Reshaping a minibinder against a YafQ family toxin

The surface that this binder covered combined an exposed strand near the target's N-terminus with a neighbouring helical face, where aromatic and small hydrophobic side chains sat among lysines and arginines. The target was a YafQ family toxin of a type II toxin-antitoxin system from the Patescibacteria group, and the sequence used may be just one domain of it.

Target sequence: MKTVKWRKSFKKDYNKLDNNKKRAWAAALRLLYYDPKNKKLRRHKLKGKYKGLESIDITPDLRALFFENNNKFVFYYLKNHNQLYS

Starting minibinder, 94 residues: MENNLSLEVDLKTGKPVKITKTSEEEKPPPGTPSLPIEFKDEDKKSPSITIWKDGKYLKARLKPLDPKAPISKEQLQMAKDLLLVRAEEIKKKQ

A model of the two together, with the target as the first chain:
Amino acid sequence: MKTVKWRKSFKKDYNKLDNNKKRAWAAALRLLYYDPKNKKLRRHKLKGKYKGLESIDITPDLRALFFENNNKFVFYYLKNHNQLYS
Amino acid sequence: MENNLSLEVDLKTGKPVKITKTSEEEKPPPGTPSLPIEFKDEDKKSPSITIWKDGKYLKARLKPLDPKAPISKEQLQMAKDLLLVRAEEIKKKQ
């Protein structure tokens, strides 16, 4: 059983979301936890600035960036396309 | 003060039954699959959100690690969203 943690930076990004995007985050988290290989997540490892983190899709434009080990998911950021590739 | 939050959704209808603040911690029965979520803030005080199925209801409980620490607005919103998302998914399968 894994726990889900979020960093201060993630909480900051989360607070900027409207309610629809917050709901979309919850849906993505549920998929990650119960169906972690679901292709809707488009889960992949990141390179460069975010090396060591993975990405999952929240909305067509919004991504959650996280780390996973044996015991937990740790969420670092919520970023849109421009923020990821600027 | 004890500010545990309990939320129930009727799985048959998919509609919220109640949201209550309670001093008593409701826990999933032993062996019940659940989703514990810890919000790791800078000071190590991490509330938990636990979601489980209890018969025809889907239940959530928010428990602060420190019983005197208030549950944050963000934690409450995320727990509510997780519960409602799960309830909608169960409703769609029925």
């Amino acid at each position: 059983m894994k726990t889900v943690k979020w960093r201060k930076s993630f909480k900051k990004d989360y607070n900027k979301l409207d309610n629809n995007k917050k709901r979309a985050w919850a849906a993505a988290l549920r998929l990650l936890y119960y169906d972690p290989k679901n292709k809707k997540l488009r889960r992949h490892k990141l390179k460069g600035k975010y090396k060591g983190l993975e990405s999952i899709d929240i909305t067509p434009d919004l991504r959650a960036l996280f780390f996973e080990n044996n015991n937990k998911f740790v969420f670092y950021y919520l970023k849109n396309h421009n923020q990821l590739y600027s | 003060m004890e500010n545990n939050l309990s939320l129930e959704v009727d799985l048959k209808t998919g509609k919220p039954v109640k949201i209550t603040k309670t001093s008593e911690e409701e826990k999933p029965p032993p062996g019940t699959p659940s989703l514990p979520i810890e919000f790791k803030d800078e000071d190590k005080k991490s509330p938990s959100i636990t979601i489980w199925k209890d018969g025809k209801y889907l239940k959530a409980r928010l428990k602060p690690l420190d019983p005197k620490a208030p549950i944050s607005k963000e934690q409450l919103q995320m727990a509510k969203d997780l519960l409602l998302v799960r309830a909608e998914e169960i409703k769609k399968k029925q």

All structures were computed, and each mutation's effect was judged from the predicted interface rather than measured.

At the start, the binder's third strand, from Leu35 to Lys40, paired through its backbone with target Val4 and Trp6. Its first helix, from Glu74 to Glu89, lay across the helical face and formed salt bridges with target Arg23 and Arg30. Each new design was made from the best one so far, called the working design here. Mutations always refer to the binder.

1. D81N, in the helix, made predicted affinity fall, and the starting sequence remained the working design. Binder Asp81 had rested against target Arg23 in a salt bridge. Asparagine has nearly the same shape but no charge, so losing that attraction was the likely cause. The variant could not be placed reliably on the target, which left its new contacts unknown.

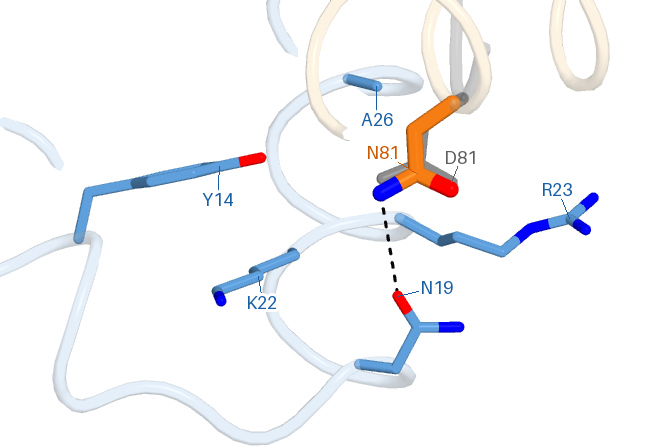
D81N near target Lys22, Arg23 and Ala26, with the old side chain in gray, the new one in orange and target residues in blue. Throughout, dashed lines are the polar contacts of just the one model drawn; the text goes by what most predictions agree on, which may be fewer bonds.

2. With K40Q, in the third strand, predicted affinity rose. Binder Lys40 had held a positive charge close to target Lys5. Glutamine kept the contact with that lysine and the backbone hydrogen bond to target Trp6, and binder Leu84 also came against target Arg23. Relief of charge repulsion probably explained the gain, and this became the working design.

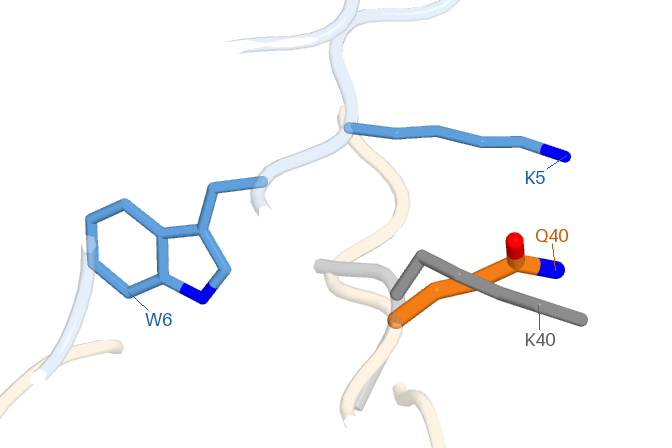
K40Q beside target Lys5 and Trp6.

3. E38D, in the same strand, left predicted affinity about level and was not kept. The shorter acid no longer reached target Thr3, and binder Val85 lost touch with target Arg23, but the backbone hydrogen bond to target Val4 survived. The main chain seemed to matter more here than the length of the side chain.

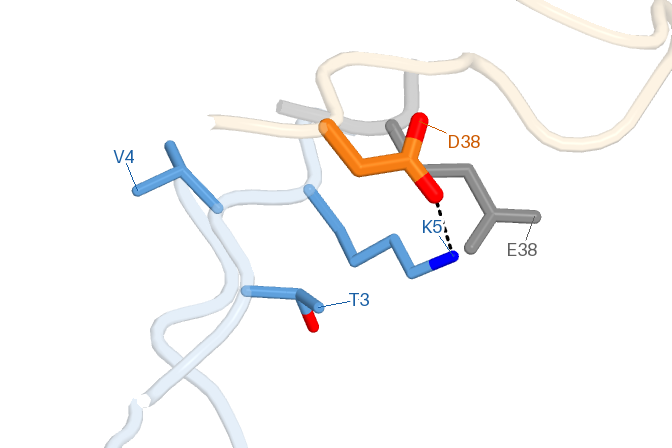
E38D with target Thr3, Val4 and Lys5.

4. After I37N, also in the third strand, predicted affinity fell steeply, and the mutation was discarded. Binder Ile37 had made a hydrophobic contact with target Val4, whereas the variant gave no dependable binding arrangement. Asparagine is polar and less inclined to form a strand than isoleucine, so it may have harmed both the packing and the strand pairing.

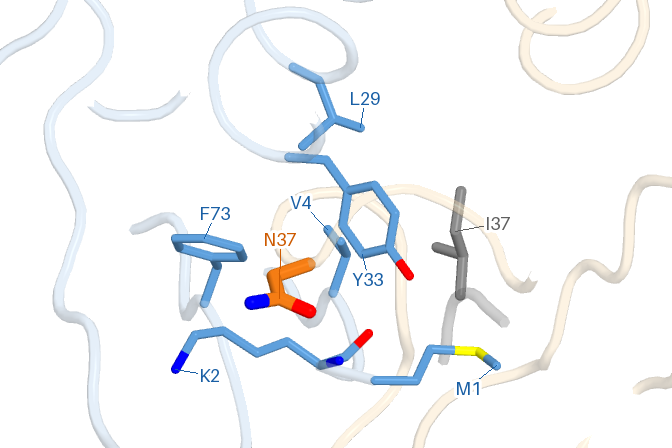
I37N laid onto the earlier design's pose, near target Val4, Leu29, Tyr33 and Phe73.

5. L35M, at the start of that strand, brought a rise in predicted affinity. Leucine had touched only target Tyr33, while methionine reached target Arg30 and Tyr34 as well. Its longer, flexible side chain plausibly fitted this aromatic patch better. Binder Glu38 also gained a backbone hydrogen bond to target Lys2, and binder Asp41 met target Lys11. The mutation joined K40Q in the working design.

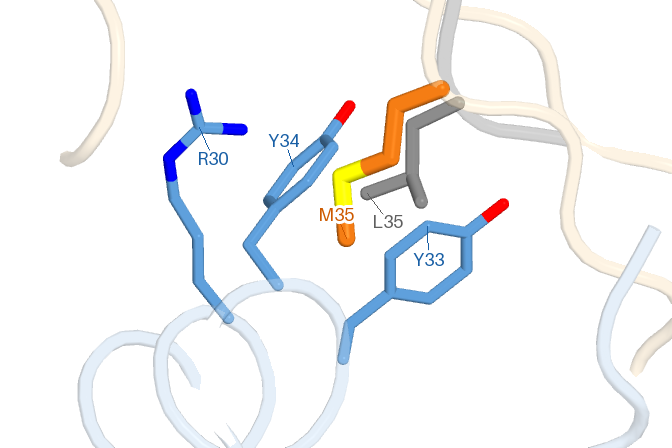
L35M with target Arg30, Tyr33 and Tyr34, the old binder laid onto the new pose.

6. The helix mutations E74T and R86H together produced no clear change in predicted affinity, and neither was kept. Threonine retained target Tyr14 and the hydrogen bond to target Asn15, but gave up glutamate's contacts with target Trp6 and Lys11. Histidine replaced a like-charge encounter with target Arg30 by a hydrogen bond and also touched target Tyr34. Other binder residues gained contacts with target Trp6 and Tyr14, while binder Glu89 lost its salt bridge and binder Ser34 its hydrogen bond to target Tyr34. Gains and losses may have cancelled.

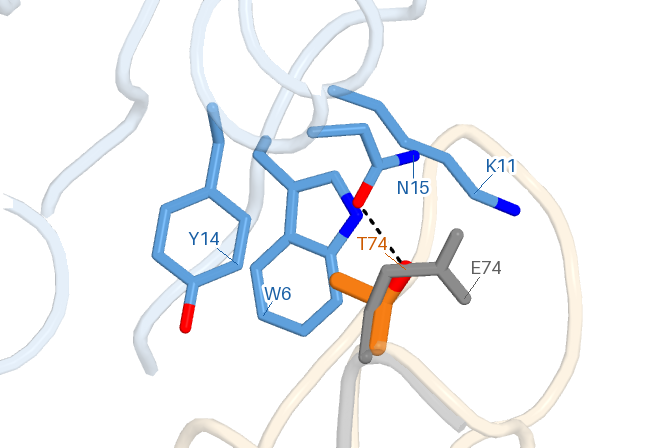
E74T among target Trp6, Lys11, Tyr14 and Asn15.

7. When I37V and Q40V were combined in the third strand, predicted affinity fell, so both were dropped. Binder Val37 still touched target Val4 and Tyr33, as isoleucine had. Binder Val40 preserved the backbone pairing but lacked glutamine's contact with target Thr3 and its hydrogen bond to target Lys72. A new hydrogen bond from binder Glu38 to target Thr3 evidently did not compensate. The missing polar group was a plausible cause, though the smaller side chain at position 37 could have contributed.

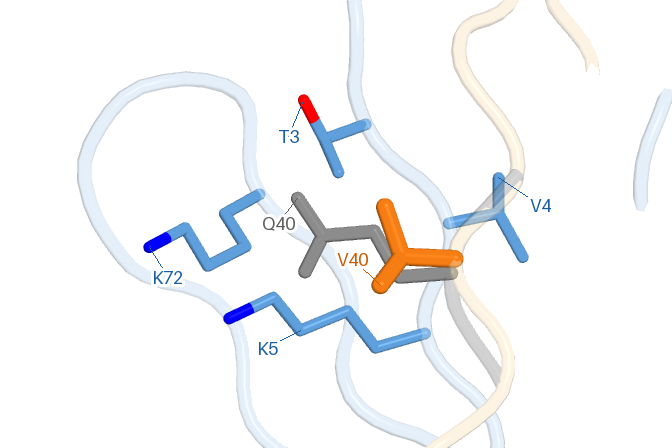
Q40V alongside target Thr3, Val4, Lys5 and Lys72.

8. L82F, midway along the helix, sent predicted affinity sharply down and was rejected. Leucine had sat against target Ala26. Phenylalanine kept that contact and added target Leu29, while binder Asp41 parted from target Lys11. These contacts did not explain so large a fall, although the rigid ring may have been too bulky for the space between the helices.

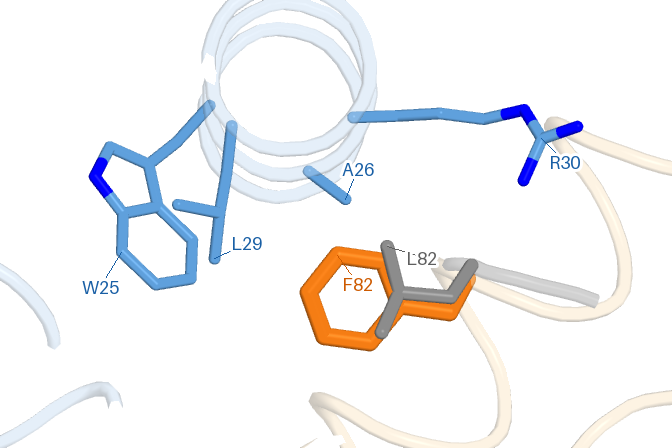
L82F facing target Trp25, Ala26, Leu29 and Arg30.

9. Under E38V, predicted affinity held roughly steady, and the working design kept its glutamate. Valine maintained the backbone hydrogen bonds to target Lys2 and Val4 and added contacts with target Met1 and Thr3. Since glutamate, aspartate and valine all served about equally, this strand position apparently contributed mostly through its backbone.

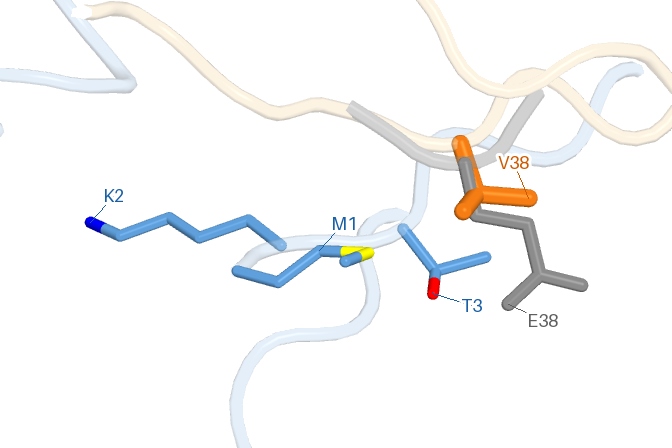
E38V next to target Met1, Lys2 and Thr3.

10. Pairing M78V with R86K in the helix made little difference to predicted affinity, and the pair was set aside. Binder Met78 had touched target Trp25, and valine contacted target Trp6 and Tyr14 too. Lysine, like arginine, left a positive charge beside target Arg30, and binder Glu89 no longer lay against that residue. Each mutation preserved the general chemistry of its site, which may be why so little changed.

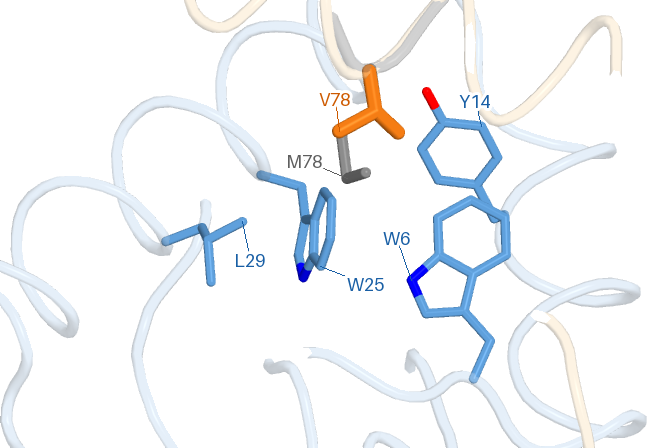
M78V with target Trp6, Tyr14, Trp25 and Leu29.

11. I37N and F39L in the strand, with E74H in the helix, caused a large fall in predicted affinity, and none was retained. Binder Asn37 made no lasting contact where isoleucine had met target Val4 and Tyr33. Binder Leu39 kept phenylalanine's partners, target Val4 and Trp6. Binder His74 only grazed target Tyr14 and Asn15, without glutamate's hydrogen bond. Contacts around binder Pro36 also rearranged, and binder Glu38 lost its pairing with target Lys2. I37N was the leading suspect, given design 4, but the other mutations could have added to the damage.

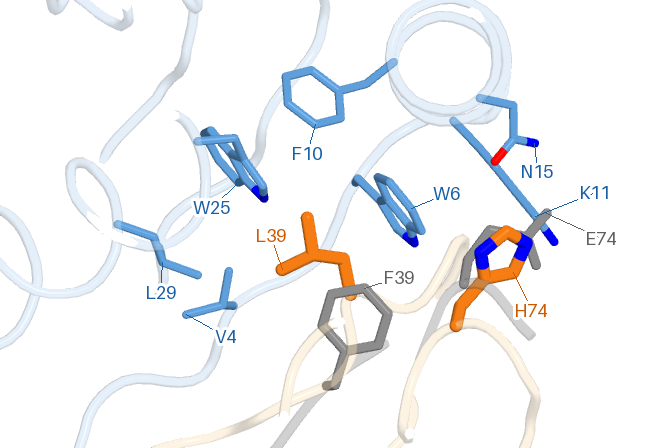
E74H and F39L amid target Val4, Trp6, Lys11, Asn15 and Trp25.

12. D41Y, at the end of the third strand, left predicted affinity essentially unchanged and was not adopted. Aspartate had formed a salt bridge with target Lys11. Tyrosine stayed against that lysine and also reached target Trp6, so the added aromatic contact may have roughly repaid the lost charge pair.

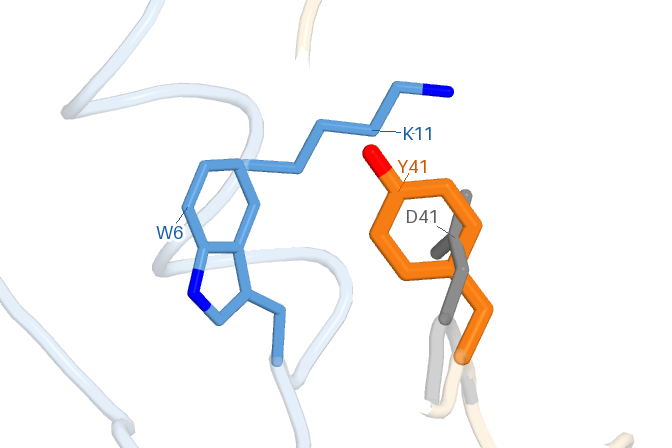
D41Y beside target Trp6 and Lys11.

13. With D81K, R86T and E89L together in the helix, predicted affinity fell heavily, and the working design stood. No trustworthy placement of the variant emerged. The mutations removed the acids that had bridged to target Arg23 and Arg30 and put a positive charge where one had faced Arg23. That probably outweighed any relief from removing binder Arg86 near target Arg30. This reading agreed with design 1, though the individual effects could not be separated.

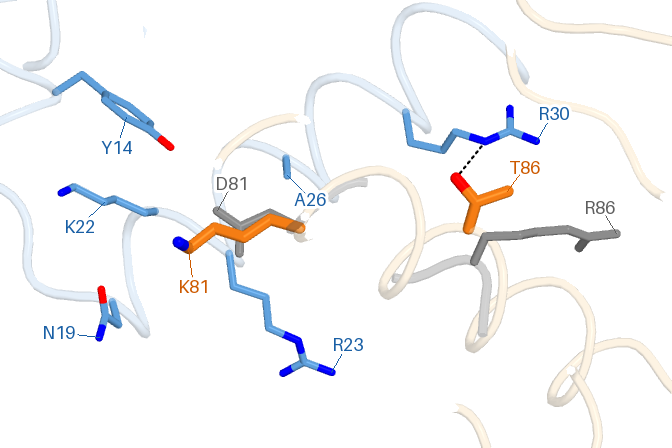
D81K and R86T near target Lys22, Arg23, Ala26 and Arg30.

14. S34L, in the loop before the third strand, lowered predicted affinity and was dropped. Leucine kept serine's backbone hydrogen bond to target Tyr34 but added no contact of its own. Binder Met35 lost target Tyr33, and binder Glu38 lost its backbone pairing with target Lys2 while gaining a hydrogen bond to target Thr3. The larger side chain may have acted indirectly by unsettling the adjoining strand.

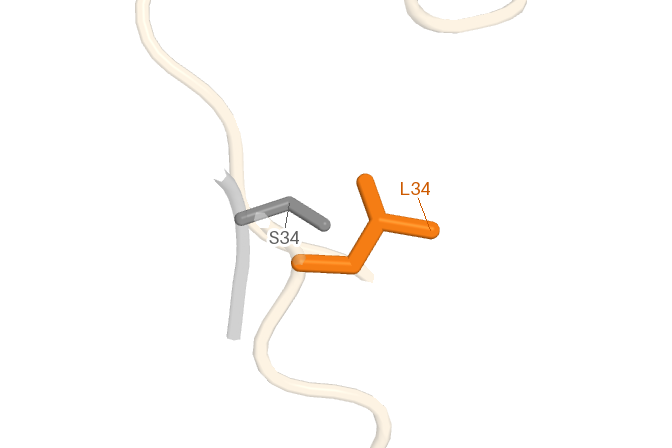
S34L, with no target residue near enough to be drawn.

15. Q40E in the strand, E42D in the following loop and R86W in the helix together raised predicted affinity, and all were carried forward. Binder Glu40 made a salt bridge with target Lys72 where glutamine had made a hydrogen bond. Binder Trp86 lay against target Arg30 without arginine's like charge. There were costs too: binder Asp42 merely brushed target Lys8 and lacked glutamate's salt bridge to target Arg7, positions 40 and 42 lost their backbone bonds to target Trp6, and binder Asp41 no longer rested on target Lys11. Better charge matching at positions 40 and 86 may have prevailed, but no mutation was tested alone.

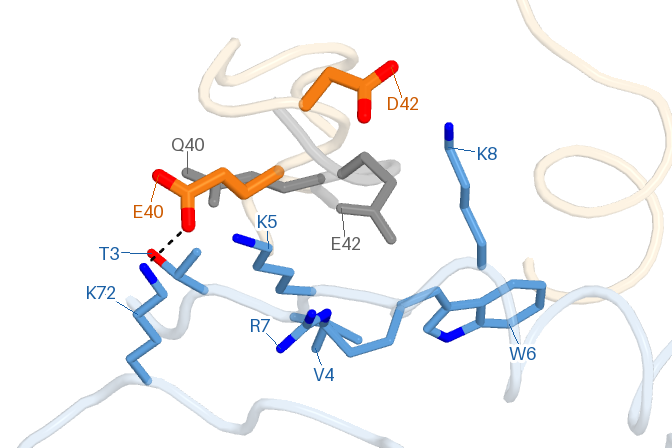
Q40E and E42D along target Lys5, Trp6, Arg7, Lys8 and Lys72.

16. For K15E, in a loop, combined with P36I in the third strand, predicted affinity rose, and both entered the working design. Binder Lys15 had been close to the like-charged target Arg23, and glutamate removed that repulsion without forming a persistent contact. Binder Ile36 kept proline's contact with target Met1 and its backbone hydrogen bonds to target Lys2 and Tyr33, while binder Ser34 lost its bond to target Tyr34. The gain could have come from charge relief, from isoleucine's greater preference for strands, or from both.

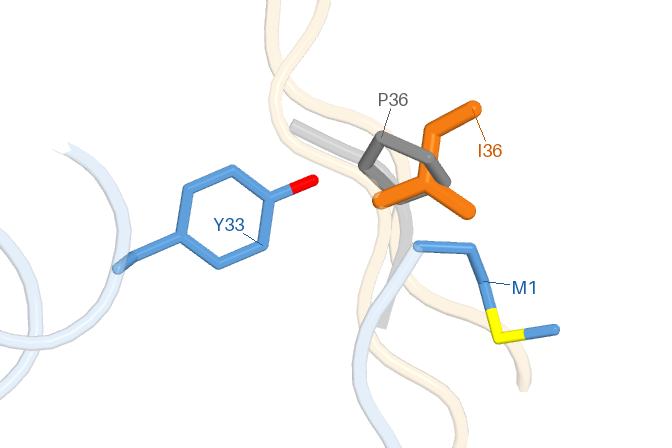
P36I with target Met1 and Tyr33.

17. K45H in the fourth strand and K56G in a loop led to a steep fall in predicted affinity and were not kept. Neither position had a stable contact with the target before or after, yet the binder shifted. Its Ile36 paired with target Val4 instead of Lys2, and its Met35 left target Tyr34 and gained target Val4 and Leu29. Direct contacts at the mutated sites offered no explanation, but an effect on the binder's own fold might have displaced the strand.

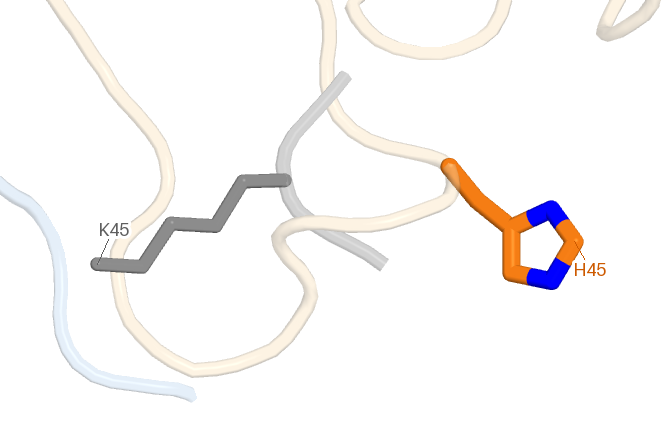
K45H with the old binder laid onto the new pose and no target residue close enough to be drawn.

The best design overall was design 16, whose predicted affinity was far above that of the start and whose interface was modelled with confidence. It carried K15E, L35M, P36I, K40E (by way of glutamine), E42D and R86W.

Final sequence: MENNLSLEVDLKTGEPVKITKTSEEEKPPPGTPSMIIEFEDDDKKSPSITIWKDGKYLKARLKPLDPKAPISKEQLQMAKDLLLVWAEEIKKKQ

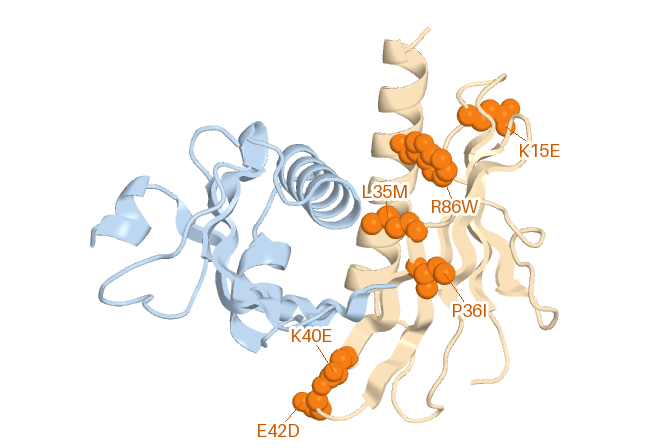
The whole final complex, with the target in pale blue, the binder in pale orange and the side chains that differ from the start as orange spheres.

Along the target's exposed strand, the predictions favored a binder strand paired with target Lys2 and Val4 and supported by hydrophobic side chains. Methionine at binder position 35 covered target Tyr33 and Tyr34, isoleucine at 37 met target Val4 and Tyr33, and phenylalanine at 39 lay against target Val4 and Trp6. Position 38 accepted either acid or valine. Position 40, near target Lys5 and Lys72, did better with glutamine than lysine, and glutamate there belonged to a favorable combination, as did isoleucine at 36.

On the helical face, the predictions favored acids at binder positions 81 and 89 opposite target Arg23 and Arg30, with the clearest evidence for 81, and leucine at 82 against target Ala26. Binder Glu74, Met78 and Val85 filled out this surface, and tryptophan at 86 covered target Arg30 without repelling it. The changes to avoid were asparagine at 37, phenylalanine at 82, leucine at 34, loss of the charge at 81, and positive side chains beside the target's lysines and arginines. Even positions away from the interface called for care, because changing them could shift the modelled strand pairing.